Q: The target is a septum formation-related domain-containing protein from Microcella, possibly a single domain of it: MPSDAPVRDDEGQIVEPNEQTDAFALEVGDCLDDATAEGAVTTVPTVPCAEPHDSEVYAAFTLNESAYPGERGLQGKAQVLCLPAFEEFVGEPYLDSRLDFAFYYPTEASWAAGDREVLCVAFDPEGPVSGSLRGVTD

The starting binder is this nanobody, with residues numbered sequentially along each chain: DVQLVESGGGLVQPGGSLRLSCAASESISTFYSMAWYRQGPGEQRELVAVILFFDLTIYADSVKGRFTISRDNAKNMVYLLMSNLRPEDTAVYYCNRYNGEPWGQGTQVTVSS

Predicted complex (target, then binder):
């Protein structure tokens, strides 16, 4: 199964859909068509943010542990990292927002291969949106 | 698709305790955030507590230290343990996915001497 870096314009924006984008190649502001994906992944579907999409990457963190923390350990770390970053991206505190967040983290196999990345994604629980969620606090 | 039914409300004296329950018709393990809300007489609905997928919890300042949200994904249940209840906690309490719709009927909590 091919896993490619996304095609980007000069401003870094993804310009064409890719059903299996390498999770390591994602950047803050990338938009995902990931309604059925969650948790421990190595690829995710991406689309340009102008198209309807399910979520948007709002933060990325590199963990520094050498030993695999276990899936439950990764989930706990991701929540602690992703929650404070939400307000900085969206522009309002989590408890005041209509948006929610989720996260992606390494599989045990990808951890063994060196994967240490947590990706934080924001989404509208009511369904897909178009455009960026950065600073969306009307 | 998912239906949520609140229960456990009632009349209680100040300082008392109640445990609210929220039963889901389908698995809630696919929802990262579940929440309790309340709406008092003449007020807008307000968030009370949120529980994330792995027991990270967030509380409104007005209930911090008195209320505890919890979930049991195997039973498709969300709970709100309310302690040291005050008259201002009187409200209809609702369970939902965080910022989800539609709303159920809720369960009435009345704190009165």
């Amino acid at each position: 199964m091919p896993s490619d870096a996304p095609v980007r314009d000069d401003e870094g924006q993804i310009v064409e859909p890719n059903e299996q984008t390498d999770a390591f190649a994602l950047e803050v502001g990338d938009c995902l068509d990931d309604a059925t994906a969650e948790g421990a992944v190595t690829t995710v579907p991406t689309v340009p943010c102008a198209e309807p999409h399910d979520s948007e990457v709002y933060a990325a963190f590199t963990l520094n542990e050498s030993a695999y923390p276990g899936e439950r350990g990764l989930q706990g770390k991701a929540q602690v990292l992703c929650l404070p970053a939400f307000e900085e991206f969206v522009g309002e505190p989590y408890l005041d927002s209509r948006l929610d967040f989720a996260f992606y983290y390494p599989t045990e196999a990808s951890w063994a291969a060196g994967d240490r990345e947590v990706l934080c994604v924001a989404f509208d629980p009511e369904g897909p949106v178009s455009g960026s969620l950065r600073g969306v606090t009307d | 698709d998912v239906q949520l039914v609140e229960s456990g409300g009632g009349l209680v004296q100040p300082g008392g305790s109640l445990r609210l329950s929220c039963a889901a018709s389908e698995s809630i393990s696919t929802f990262y955030s579940m929440a309790w809300y309340r709406q008092g007489p003449g007020e807008q609905r307000e968030l009370v507590a949120v529980i994330l997928f792995f027991d990270l919890t967030i509380y409104a300042d007005s209930v911090k230290g008195r209320f505890t949200i919890s979930r049991d994904n195997a039973k498709n249940m969300v709970y709100l343990l309310m302690s040291n209840l005050r008259p201002e906690d009187t409200a209809v309490y609702y369970c939902n996915r965080y910022n989800g719709e539609p709303w159920g009927q809720g369960t009435q909590v009345t704190v009165s001497s």

A: All the structures and outcomes here are computed predictions about the binding interface, not measurements.

Q: What happens when the binder takes Met34 to Leu in its CDR1 loop and Tyr98 to Phe in CDR3?

A: The prediction is essentially unchanged, so the starting design remains the parent, the one on which further edits are made. That parent cannot be placed reliably on the target, which leaves no old contacts to compare. In the edited binder, the Phe98 ring rests against target Tyr94, while Leu34 makes no consistent contact.

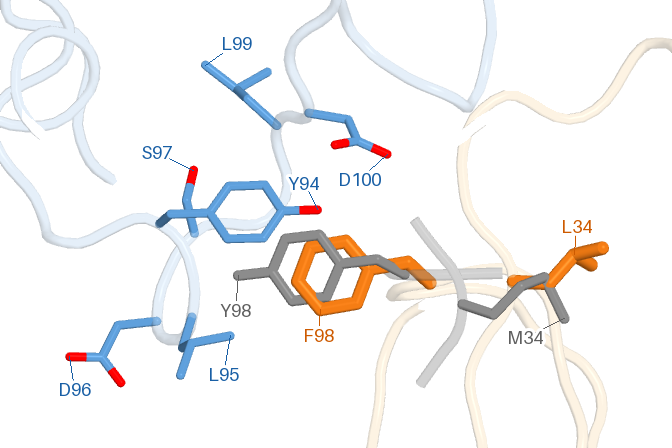
The binder edits Tyr98 to Phe and Met34 to Leu, with old side chains in gray, new ones in orange, and target residues including Tyr94 and Asp100 in blue. Each close-up shows one of several predicted models, with close polar atoms joined by dashes; the text goes by what most predictions agree on, which may be fewer bonds.

Q: What about Tyr32 to Leu in CDR1, together with Leu56 to Lys in CDR2?

A: That is a predicted loss. The binder gives up an aromatic ring in one loop and acquires a positive charge in another. Neither this design nor the parent has a dependable placement, so contacts cannot explain the difference.

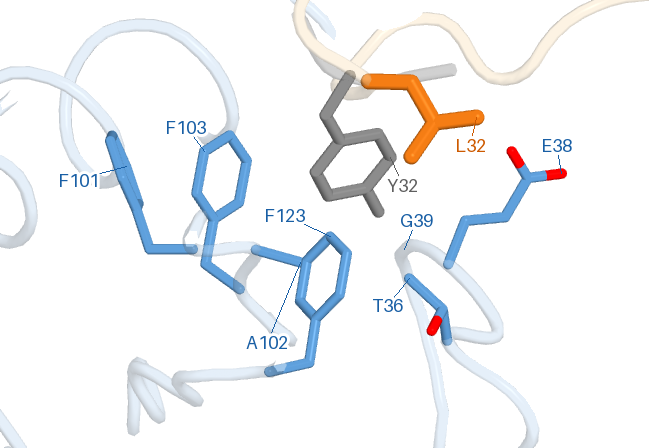
Binder Tyr32 to Leu, shown with target residues including Phe101, Ala102 and Phe103.

Q: How do Leu56 to Thr and Ile58 to Leu, both in CDR2, fare?

A: They bring a predicted gain, and this design becomes the parent. The binder now has a defined position, with its Thr56 hydrogen bonding to target Gln79 and its Leu58 lying against target Tyr94 and Leu95. A small hydroxyl side chain suits the glutamine's amide, and leucine suits the two hydrophobic helix residues. Either edit, or both, could be responsible.

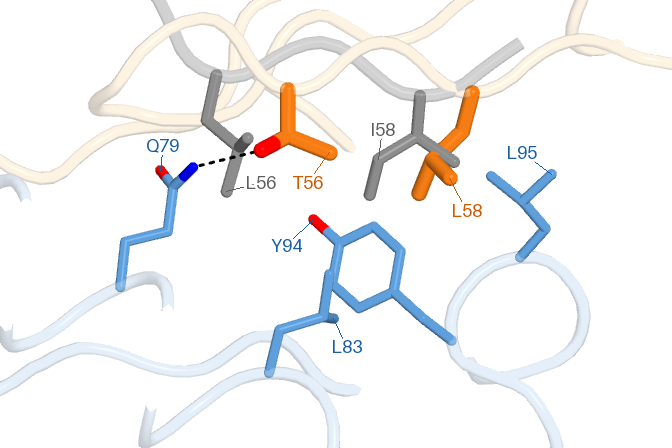
Binder Ile58 to Leu and Leu56 to Thr, with target Gln79, Leu83, Tyr94 and Leu95.

Q: On that parent, what comes of Tyr59 to Val in CDR2 and Asn99 to Arg in CDR3?

A: The result is a large predicted loss. In the parent, binder Tyr59 only grazes target Leu95, whereas binder Asn99 hydrogen bonds to the backbone of target Ser97 and Arg98 and rests against that arginine. With both edits, the binder no longer settles into a reliable position.

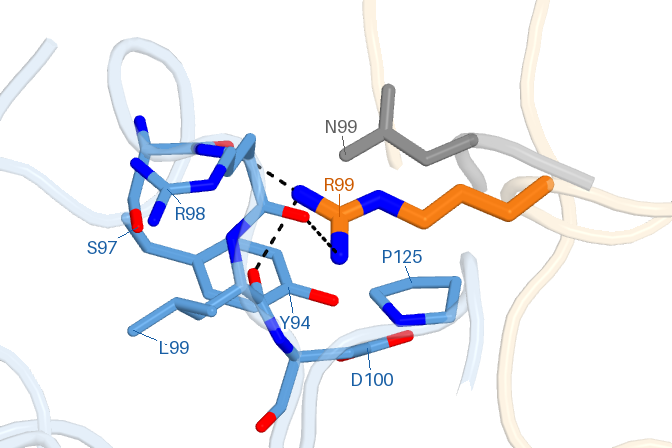
Binder Asn99 to Arg, with target residues including Tyr94, Ser97 and Arg98.

Q: And Asn99 to Arg by itself?

A: This too is a predicted loss, though a smaller one, and the placement is again uncertain. Asparagine's short amide fits the backbone of the target loop, while arginine would probably bring a long, positive side chain next to target Arg98. The heavier loss from the pair suggests that binder Tyr59 also matters, in a way its light contact does not explain.

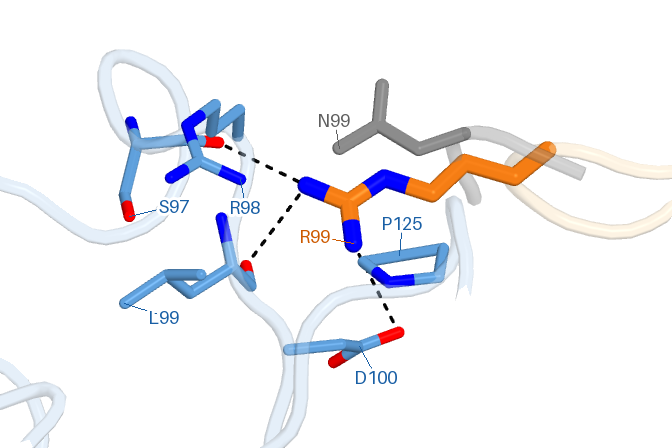
Binder Asn99 to Arg, with target Ser97 through Asp100 and Pro125.

Q: What does Asp55 to Ser in CDR2 do?

A: It gives a predicted loss. The edit removes a negative charge from the binder, but neither the aspartate nor the serine touches the target consistently, so the contacts offer no explanation.

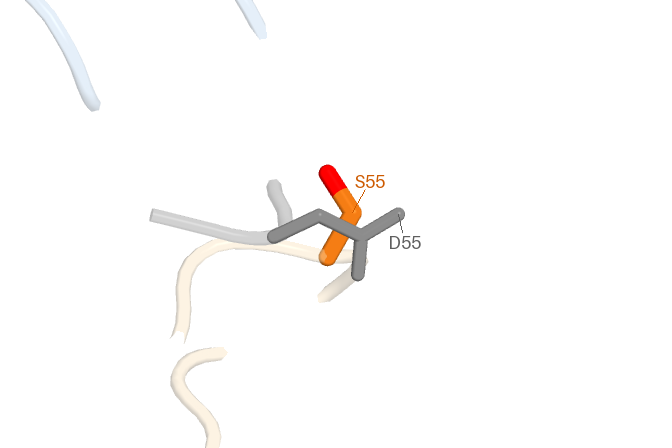
Binder Asp55 to Ser, with no target residue near enough to be drawn.

Q: In the same loop, how about Leu52 to Ser?

A: The prediction is a loss. Binder Leu52 nestles among target Gln79, Leu83, Tyr94 and Phe101, a largely hydrophobic patch, and with serine there the binder has no clear position. A small polar side chain probably leaves that patch poorly covered.

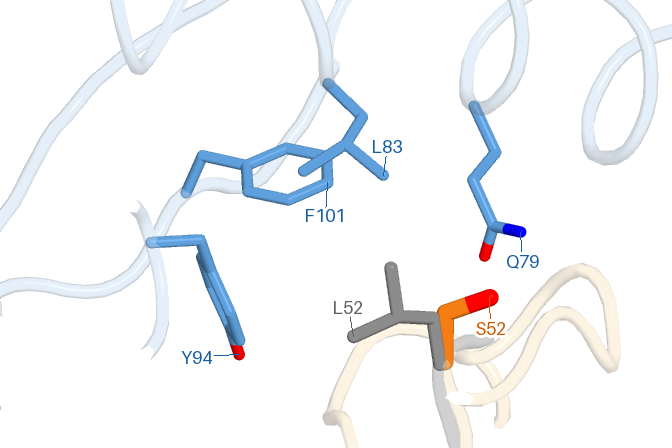
Binder Leu52 to Ser, overlaid on the parent's pose, with target Gln79, Leu83, Tyr94 and Phe101.

Q: Suppose the edits are Phe31 to His in CDR1 and Phe54 to Leu in CDR2?

A: That design shows a predicted loss. In the parent, binder Phe31 lies against target Glu38, Gly39, Phe103 and Tyr105. Binder Phe54 covers the target helix at Arg72, Gln75, Gly76 and Gln79, and its backbone hydrogen bonds to Gln79. The edited binder cannot be placed with confidence. The more polar histidine may suit the target's aromatic rings less well, but its effect cannot be separated from the leucine's.

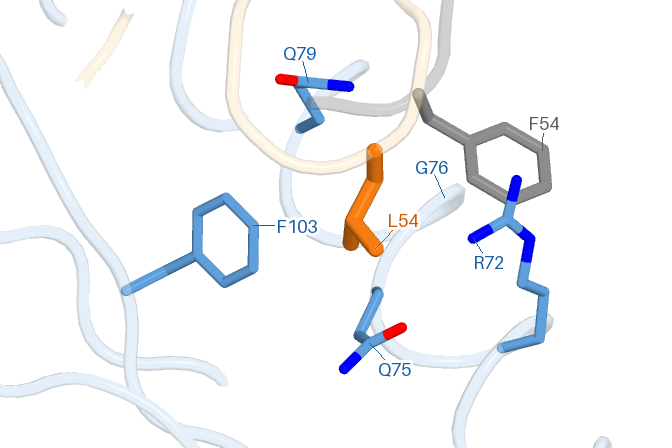
Binder Phe54 to Leu, with target Arg72, Gln75, Gly76, Gln79 and Phe103.

Q: What is the outcome of Tyr98 to Ser in CDR3?

A: A large loss is predicted. Binder Tyr98 hydrogen bonds to the backbone of target Tyr94, Leu95 and Ser97, and presses against target Tyr94 and Asp100. With serine, no dependable arrangement emerges. Serine keeps a hydroxyl, but is probably too short to reach that backbone or replace the ring's surface.

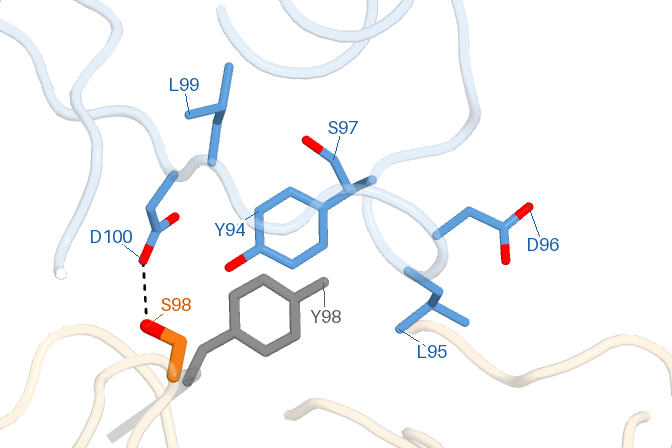
Binder Tyr98 to Ser, with target residues including Tyr94, Leu95, Ser97 and Asp100.

Q: How does the design fare with Phe31 to Trp in CDR1 and Leu52 to Trp in CDR2?

A: It takes a large predicted loss. The parent fits its Phe31 against target Phe103 and Tyr105, and its Leu52 into the patch around target Leu83 and Tyr94. With two tryptophans, the binder's position is unresolved. Both sites stay hydrophobic, so excess bulk at one or both is a plausible cause.

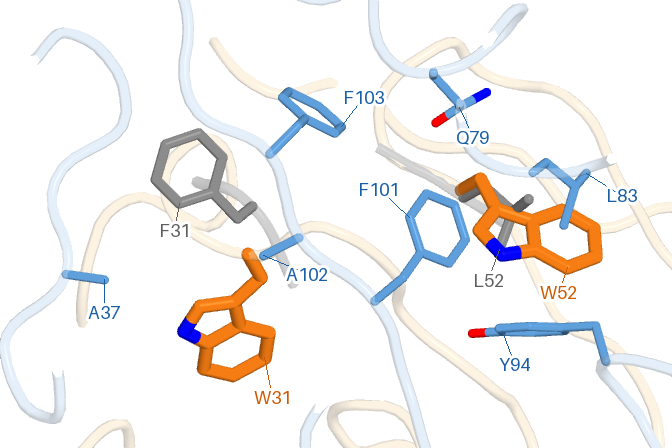
Binder Leu52 to Trp and Phe31 to Trp, overlaid on the parent's pose, with target residues including Leu83, Tyr94, Phe101 and Phe103.

Q: What about Leu52 to Ile in CDR2 with Tyr98 to His in CDR3?

A: The pair comes out as a predicted loss. Binder Ile52 touches the same target residues as the leucine. Binder His98 still sits against target Tyr94 and Asp100 and hydrogen bonds to Tyr94, but lacks the bonds to the backbone of target Leu95 and Ser97. Elsewhere, binder Leu58 picks up target Leu83, and binder Phe54 loses touch with target Gly76. Histidine's shorter reach may be the cost, though isoleucine's different branching could contribute.

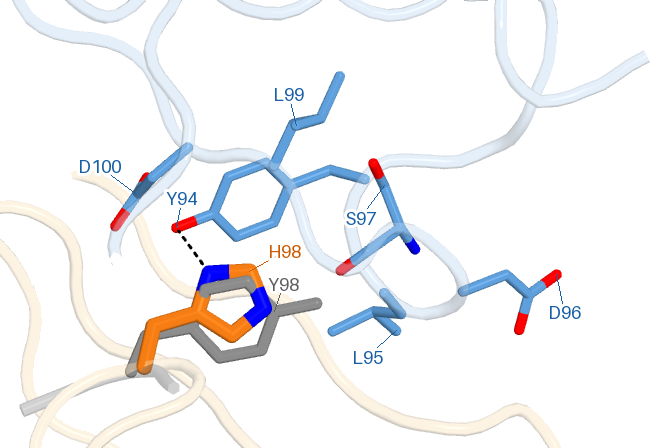
Binder Tyr98 to His, with target residues including Tyr94, Leu95, Ser97 and Asp100.

Q: And Phe53 to Leu in CDR2 with Tyr98 to Lys in CDR3?

A: Here there is a predicted gain, and both edits pass into the new parent. Binder Lys98 keeps the contacts with target Tyr94 and Asp100 and hydrogen bonds to the backbone of target Tyr94, Ser97 and Leu99, the last replacing Leu95. Its long chain ends in an amino group well suited to backbone carbonyls, and its charge may complement Asp100.

Binder Leu53 keeps the backbone hydrogen bond to target Gln79, but in this design lacks the phenylalanine's contacts with target Gln75 and Phe103. A hydrogen bond from binder Ser33 to target Tyr94 also disappears. Neither edit appears alone, so the gain belongs to the pair.

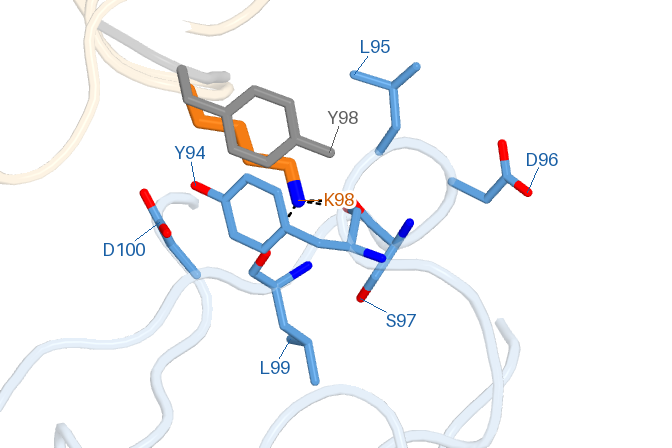
Binder Tyr98 to Lys, with target residues including Tyr94, Ser97, Leu99 and Asp100.

Q: What follows from Leu52 to Pro in CDR2?

A: The predicted loss is large. In this parent, binder Leu52 rests on target Gln79 and Tyr94, whereas proline merely brushes Gln79. The binder shifts: its Tyr32 leaves target Ala102, and its Leu53 loses the backbone hydrogen bond to target Gln79. New packing of binder Thr56 on target Gln79 and binder Leu58 on target Leu83 does not compensate. Proline probably both underfills the site and constrains the loop awkwardly.

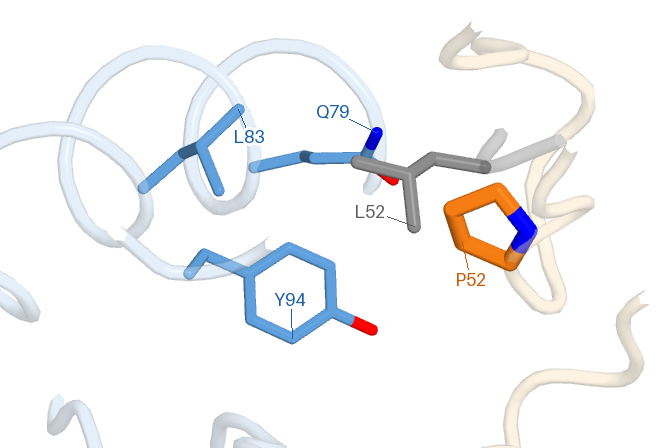
Binder Leu52 to Pro, with target Gln79, Leu83 and Tyr94.

Q: How do Leu58 to Val in CDR2 and Lys98 to Val in CDR3 turn out?

A: They produce a large predicted loss. In the parent, binder Leu58 covers target Tyr94 and Leu95, and binder Lys98 reaches the nearby target backbone. With the valines, no trustworthy placement remains. Both side chains are shorter, and valine's cannot make lysine's hydrogen bonds, so lost reach is a likely reason, though each edit's share is unknown.

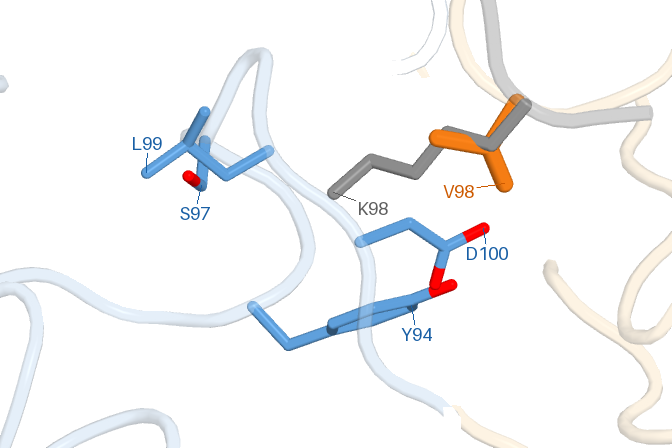
Binder Lys98 to Val, with target Tyr94, Ser97, Leu99 and Asp100.

Q: What does Phe54 to Val in CDR2 do?

A: It yields a large predicted gain and is carried forward. In the parent, binder Phe54 touches target Arg72, Gln75 and Gly76. Valine keeps these and restores the contact and backbone hydrogen bond with target Gln79 seen in the previous parent. Its neighbours also engage target Arg72, binder Leu53 through a backbone hydrogen bond and binder Asp55 through a salt bridge. The compact side chain may let the whole loop sit closer to the helix.

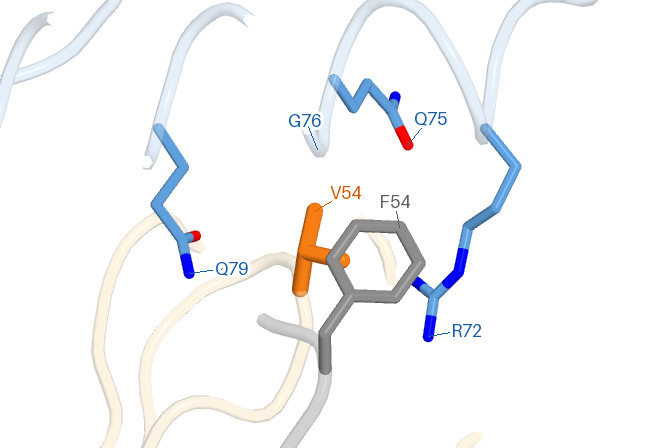
Binder Phe54 to Val, with target Arg72, Gln75, Gly76 and Gln79.

Q: Which design is best overall?

A: It is the one carrying Phe53 to Leu, Phe54 to Val, Leu56 to Thr, Ile58 to Leu and Tyr98 to Lys. It shows a large predicted gain over the start, and its interface is modelled with confidence.

Its sequence is: DVQLVESGGGLVQPGGSLRLSCAASESISTFYSMAWYRQGPGEQRELVAVILLVDTTLYADSVKGRFTISRDNAKNMVYLLMSNLRPEDTAVYYCNRKNGEPWGQGTQVTVSS

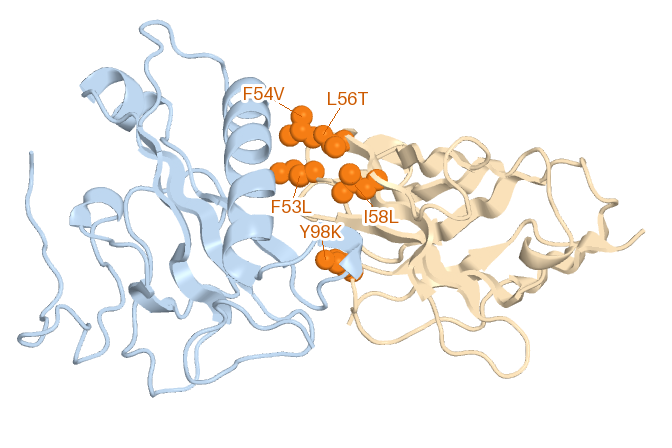
The whole final complex, with the target in pale blue, the binder in pale orange, and side chains that differ from the start as orange spheres.

Q: So what does this target want from a binder?

A: The predictions favor a CDR2 that fits closely along the target helix from Arg72 to Gln79. That means a compact valine at binder position 54, backbone hydrogen bonds from positions 53 and 54, an acidic residue at 55 for target Arg72, and a small hydrogen-bonding side chain at 56 for target Gln79.

They also favor medium-sized aliphatic side chains over target Tyr94 and Leu95, supplied by binder Val50, Leu52 and Leu58 and framework Leu47. In CDR3, they favor a long hydrogen bond donor such as lysine at 98 and a short amide at 99, both directed at the target backbone. In CDR1, binder Tyr32 meets target Ala102 and Phe103, and binder Ser33 hydrogen bonds to target Asp100.

On the binder, the predictions argue against serine or proline at 52, serine at 55, a short side chain at 98 and arginine at 99. They also disfavor replacing the aromatic residues at 31, 32 and 59, tryptophan at 52 and valine at 58, though less certainly, because those edits appear only in pairs.